Mutations in a minibinder against a ParB N-terminal domain-containing protein

Target, from a Bacillota ParB N-terminal domain-containing protein: MQKTAQLKVLPVGVLKPAAYNPRKKLKPGDKEYEKIKNSITEFGFADPLVVNADMTIIGGHQRLTVAMDLGYTEVPCAVVDIDKVREKALNIALNKITGAWDDSLLADLLKDIENSDFDLGKTGFEPPEIETL

Starting minibinder, 93 residues: QSSSSLRRRRRKRIFLIAFFSYLSTIEDEEVVDLATILVVSVVGGKPSLFRKFARKRGYSEEKIEKAIDLMARAFETLNYSLEDFEKIKDILR

In silico complex, binder last:
């Protein structure tokens, strides 16, 4: 069987929150809640949730919260079939892009290029979530 | 939040979903683990540390290059921004 993401519309009741989800639960009135609400109201639920084959939500917990408050009983999902290590990694990556993934990523890469001759043999470790020296 | 910002975020999400789904088809577990670390390193803004990390963990240069090639091919195949793609590809060489 080809392991590719499949787009499906799923009932909200079959979806399972991930125990490791670090995102805060949004409430009406929060700035991010209102942004999501406006987006769904204006464009519909256009960005599918990301869900694993076991129905664990990998990404989109906040959009789901707002959609349920708006009366959605089913939502579009991109369904993947990946192991639990990749599931956590994908969750981490998806959370990073909802924060500040924009030109700052490219600027950091370009700065790293300018310092390519810099000796990294010494510990220049920053505490990223999954990189440990 | 502007509509261009939403389209940029959607494009990044599509890339990540497709990339991790593609990794599930790769049989070499070391290459899969390296590619996982690589994509999270790129998203986290620290792509230059990937080779140092991988070498310290004992991965071969062959496996490291395969993981980078997987990500480079994913950028190309999934219509990731051409400008971003070329910059990231060149940096990882």
């Amino acid at each position: 069987m080809q392991k590719t993401a499949q787009l499906k519309v799923l009932p909200v009741g079959v979806l399972k929150p991930a125990a490791y989800n670090p995102r805060k639960k949004l409430k009406p009135g929060d700035k991010e809640y209102e942004k999501i609400k406006n987006s769904i109201t204006e464009f519909g639920f256009a960005d599918p949730l990301v869900v694993n084959a076991d129905m664990t939500i990998i990404g989109g917990h906040q959009r789901l919260t707002v959609a349920m408050d708006l009366g959605y009983t089913e939502v579009p999902c991109a369904v993947v079939d990946i192991d639990k290590v990749r599931e956590k990694a994908l969750n981490i990556a998806l959370n990073k892009i909802t924060g500040a993934w924009d030109d700052s990523l490219l600027a950091d890469l370009l700065k790293d290029i300018e310092n390519s001759d810099f000796d990294l043999g010494k510990t220049g470790f920053e505490p990223p979530e999954i990189e440990t020296l | 939040q502007s509509s261009s910002s939403l389209r940029r975020r959607r494009r990044k999400r599509i890339f990540l979903i497709a990339f991790f789904s593609y990794l599930s088809t790769i049989e070499d577990e070391e290459v899969v683990d390296l590619a996982t670390i690589l994509v999270v390193s790129v998203v986290g803004g620290k792509p230059s540390l990937f080779r140092k990390f991988a070498r310290k963990r004992g991965y071969s240069e062959e496996k490291i290059e395969k993981a980078i090639d997987l990500m480079a091919r994913a950028f190309e195949t999934l219509n990731y921004s051409l400008e971003d793609f070329e910059k990231i590809k060149d940096i990882l060489r």

The site centred on the target helix running from Arg86 to Ile97, which offered a largely hydrophobic face, with Asp47 and Val50 nearby. The binder met it with its first two helices. All structures and outcomes described here were predicted by computation, and none was measured. Each mutant was made from the best design so far, called the parent.

The first mutant combined V40L and F53L. Binder Val40, in helix 2, had grazed target Ala89 and Ile92, while Phe53, in helix 3, had no lasting target contact. The pair was predicted to benefit binding and became the parent. Leu40 settled against target Ala89, Ile92, Ala93 and Leu106, and Leu53 brushed Leu110, though binder Arg9 lost target Thr98. The longer leucine probably filled a hydrophobic space that valine left open.

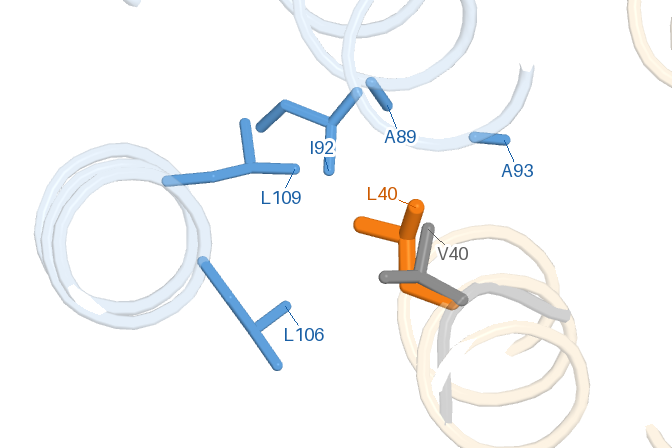
V40L near target Ala89, Ile92, Ala93 and Leu106, with the old side chain gray, the new one orange and target residues blue. Dashes in these pictures mark polar contacts in a single prediction; some don't hold up in repeat predictions, and the text doesn't count them.

L40Y replaced that leucine, which lay against target Ala89, Ile92, Ala93 and Leu106. The complex was predicted to be far weaker. The binder could not be placed reliably, perhaps because a bulky ring with a polar tip did not fit there.

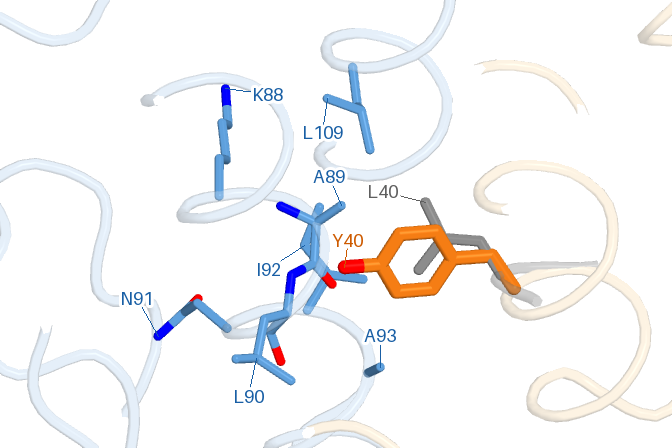
L40Y near target Ala89, Ile92, Ala93 and Leu109.

F20I changed the helix 1 phenylalanine that rested on target Arg86, Ala89 and Leu90. The computed verdict was a badly impaired binder. No dependable binding arrangement emerged. A shorter, branched side chain may have been unable to cover the same surface as the flat ring.

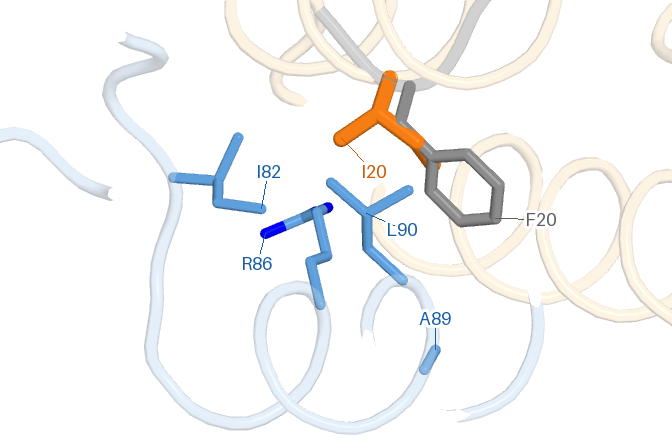
F20I near target Ile82, Arg86, Ala89 and Leu90.

F20R put arginine in place of the same ring. In the model, this mutant looked like a long step backward. Its position on the target was uncertain, but a positive charge would plausibly sit poorly between target Arg86 and the nonpolar Leu90.

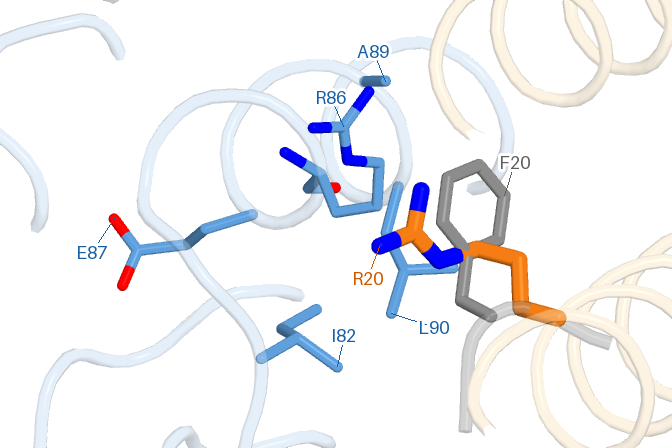
F20R near target Arg86, Glu87, Ala89 and Leu90.

F20Y came with I37Y, which altered a helix 2 residue lying against target Leu110 and Ile113. The complex was expected to form much less readily. Neither tyrosine could be located with confidence. Both brought hydroxyls to largely nonpolar contacts, and either could have been responsible.

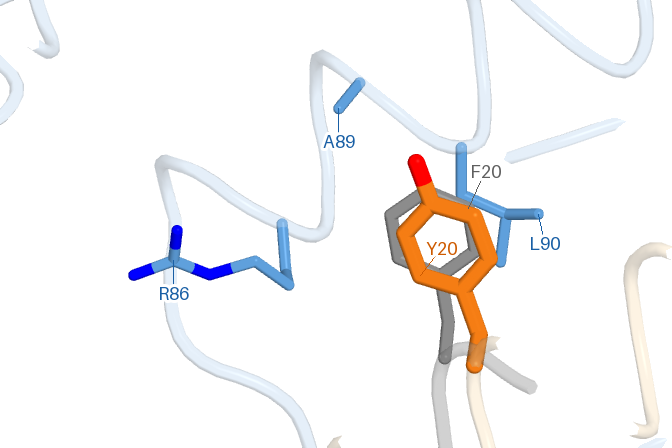
F20Y near target Arg86, Ala89 and Leu90.

L40V restored valine where leucine had reached target Ala89, Ile92, Ala93 and Leu106. It was predicted to be detrimental to binding. Valine kept only Ala89, although binder Ile37 gained target Phe118. Because binder Leu53 stayed in place, this reversal indicated that Leu40 helped in its own right, probably through its longer reach.

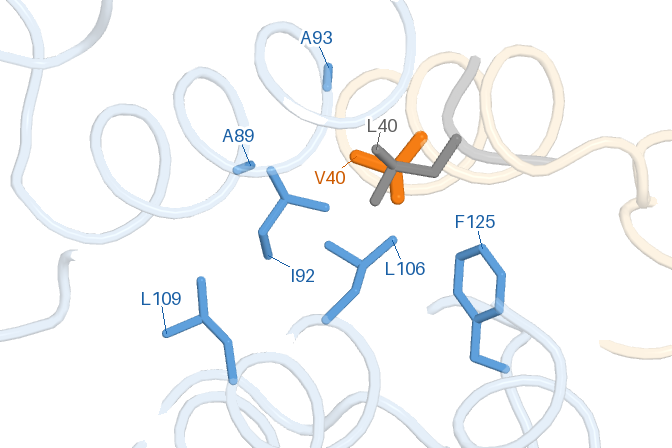
L40V near target Ala89, Ile92, Ala93 and Leu106.

T36S was paired with R57M. Binder Thr36, in helix 2, had hydrogen-bonded to target Arg86 and touched Ile113, while Arg57, in helix 3, had skimmed target Leu110 and Glu114. The modelled complex was far weaker. It lacked a trustworthy geometry, and the loss of the threonine methyl could not be separated from the loss of the arginine.

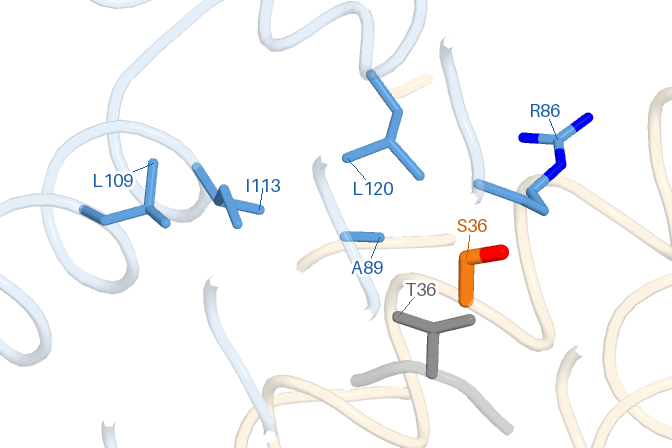
T36S near target Arg86, Ala89, Leu109 and Ile113.

A18Y in helix 1 and E29K in helix 2 changed residues with no persistent target contact. The prediction was an improved binder, and it became the parent. The binder shifted, with Tyr18 hydrogen-bonding to target Gln2 and leaning on Thr4. These contacts may have outweighed binder Lys29 sitting near the like-charged target Arg86 and binder Leu40 losing target Ala93, but neither mutation was tested alone.

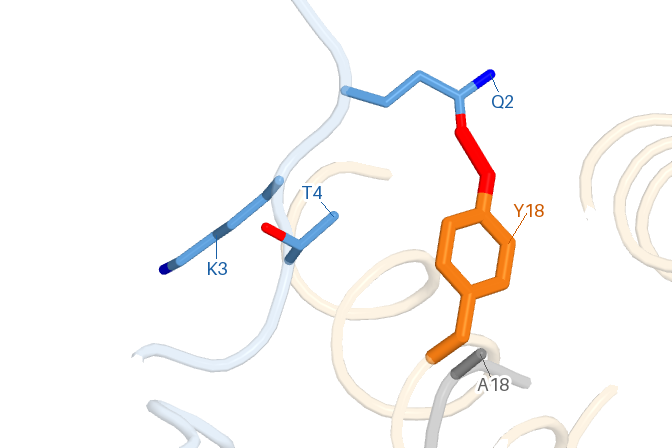
A18Y near target Gln2, Lys3 and Thr4.

F20L and K29N replaced the ring on target Arg86, Ala89 and Leu90 and the lysine near Arg86. As modelled, the mutant looked like a major setback. No reliable placement was found. Leucine may have been a poor substitute for the ring despite being hydrophobic, though K29N could have contributed.

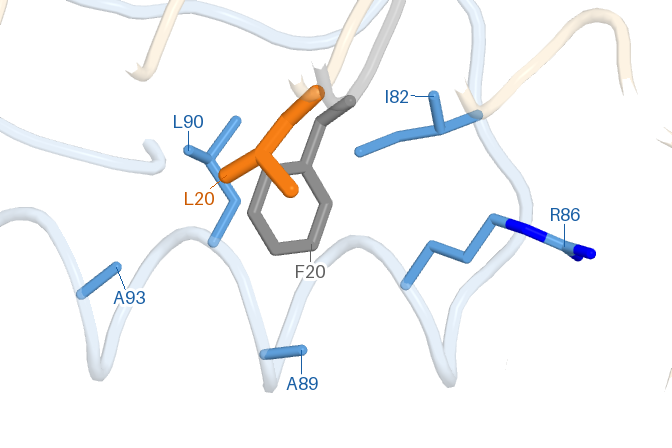
F20L near target Arg86, Ala89, Leu90 and Ala93.

F20S changed that ring again, alongside L49E at a helix 3 position without a regular target partner. The complex was predicted to form far less readily. The binder moved, Ser20 retained only target Leu90, and Glu49 found no stable partner. Serine was probably too small to cover the patch, although the added charge might also have mattered.

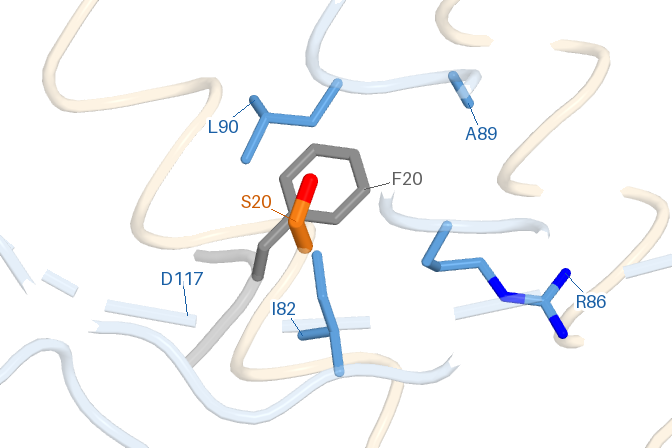
F20S near target Ile82, Arg86, Ala89 and Leu90.

Y59W enlarged a binder loop residue that had no sustained contact with the target. It was predicted to benefit binding and was carried forward. Trp59 also stayed off the target, but the binder shifted: Leu40 regained target Ala93, Lys46 formed a salt bridge with target Asp103, and Lys29 moved away from target Arg86. Any benefit seemed indirect, and the contacts did not explain how tryptophan produced it.

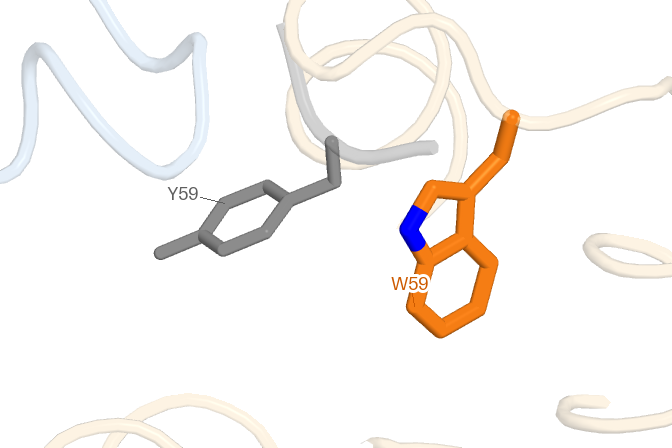
Y59W, with no target residue close enough to be drawn.

F20Y was next combined with K29D. Binder Phe20 still lay on target Arg86, Ala89 and Leu90, and Lys29 just reached target Ser116. The computed complex was much weaker. Tyr20 kept the same partners and Asp29 had none, so the contacts did not account for so large a drop. Burying the hydroxyl or reversing the charge may have been costly.

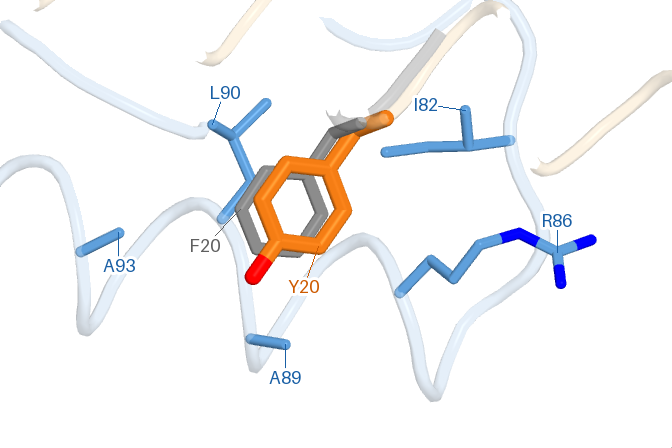
F20Y near target Ile82, Arg86, Ala89 and Leu90.

K56Q neutralized a helix 3 lysine that rested on target Gly124. The predicted verdict was a roughly equivalent binder, and the parent was retained. Gln56 hydrogen-bonded to the backbone of target Thr123, apparently trading one loop contact for another of similar worth.

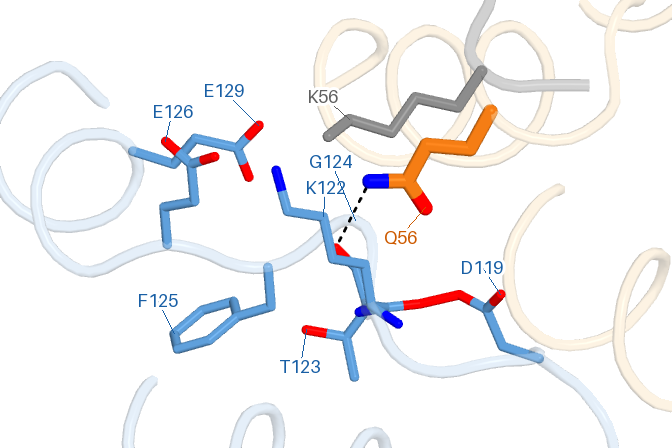
K56Q near target Thr123, Gly124 and Phe125.

R10N replaced the helix 1 arginine that formed a salt bridge with target Asp47. In the prediction, it looked like a step backward. Asn10 made only glancing contact with Asp47, presumably lacking both the length and the charge to pair with it.

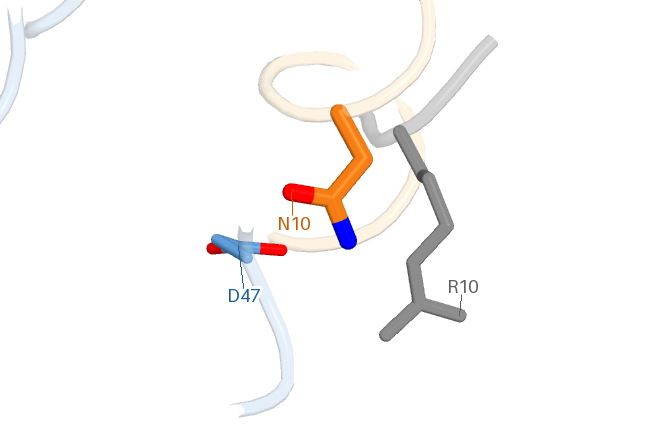
R10N near target Asp47.

L34H and L53F were made together. Binder Leu34, in helix 2, had brushed target Phe118, and Leu53 by now lay against target Thr123 and Phe125. The complex was expected to form about as readily, and the parent stayed. Neither new residue held a target contact, and the salt bridge from binder Lys46 was lost. Binder Leu49 gained target Leu110, which may have compensated.

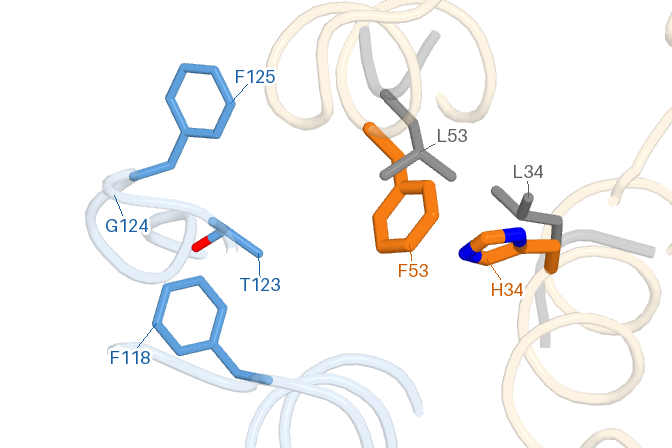
L53F and L34H with target Phe118, Thr123, Gly124 and Phe125.

R13I was paired with L34F. Binder Arg13, in helix 1, had touched target Asp47, Val50 and Leu94 while close to the positive Arg63, and Leu34 had grazed target Phe118. The pair was predicted to be about neutral for binding and was not kept. Ile13 lay against target Leu94 and Ile97, and Phe34 still only grazed Phe118. Binder Leu82 gained target Met1, while binder Leu16 lost Leu94. Relief of charge repulsion may have balanced the lost packing.

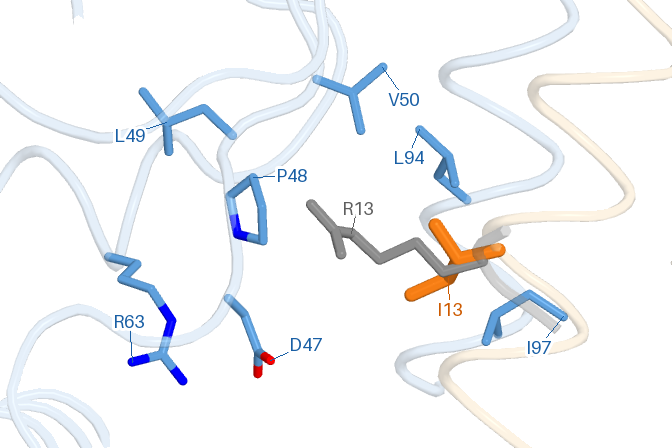
R13I near target Asp47, Val50, Arg63, Leu94 and Ile97.

T36V swapped the hydroxyl of binder Thr36, a hydrogen-bond partner of target Arg86, for a methyl. The complex was predicted to be far weaker. Val36 only skimmed target Arg86 and Ala89, and the binder shifted. Its Leu23, Asp33 and Leu40 lost target Arg86, Ile113 and Ala89 respectively, while its Ile17 gained Ala78. Since valine is close to threonine in shape, the missing hydrogen bond was the likely cause.

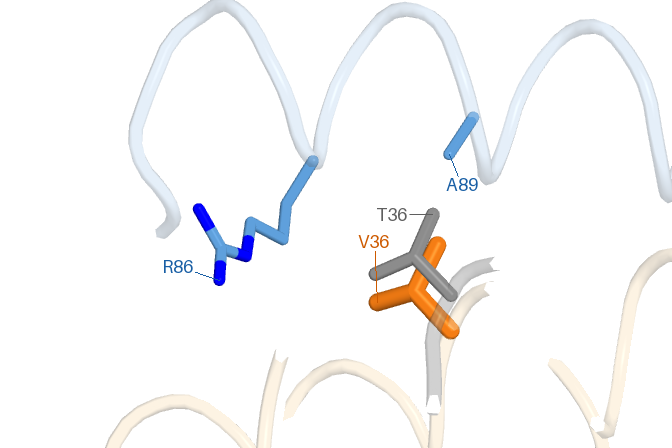
T36V near target Arg86 and Ala89.

The best design carried A18Y, E29K, V40L, F53L and Y59W. It was predicted to be a far better binder than the starting design, and its interface was modelled with confidence.

Final sequence: QSSSSLRRRRRKRIFLIYFFSYLSTIEDKEVVDLATILVLSVVGGKPSLFRKLARKRGWSEEKIEKAIDLMARAFETLNYSLEDFEKIKDILR

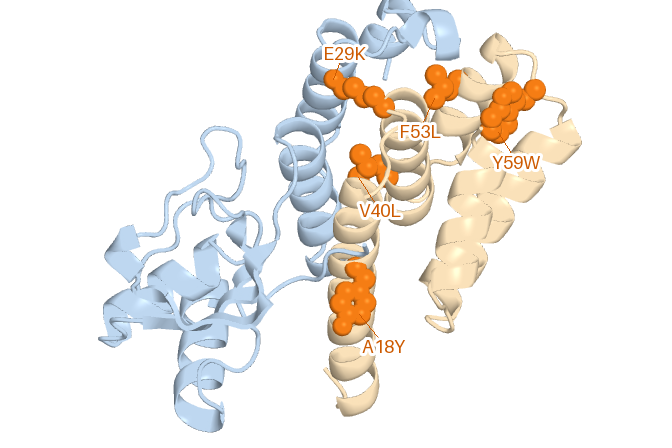
The final complex, with the target pale blue, the binder pale orange and side chains that differ from the start as orange spheres.

Overall, the predictions favored a close fit to the target helix at binder positions 20, 36 and 40. Position 20 preferred phenylalanine over target Arg86, Ala89 and Leu90. Isoleucine and arginine fared far worse alone, as did tyrosine, leucine and serine in double mutants. Position 36 preferred threonine, hydrogen-bonded to target Arg86, over valine and possibly serine, which was tried only in a pair. Position 40 preferred leucine against target Ala89, Ile92 and Ala93, with valine apparently too short and tyrosine too large.

Around this core, the predictions favored keeping binder Arg10 paired with target Asp47. The final model also held salt bridges from binder Asp33 to target Arg86 and from binder Lys46 to target Asp103, neither tested directly. Tyr18 with Lys29, and Trp59, were favored although they lay outside the main final interface, and binder positions 13, 34, 53 and 56 tolerated the substitutions tried. The changes to avoid, by these predictions, were altering the ring at 20, removing the hydroxyl at 36, shrinking or greatly enlarging the side chain at 40, and giving up the salt bridge at 10.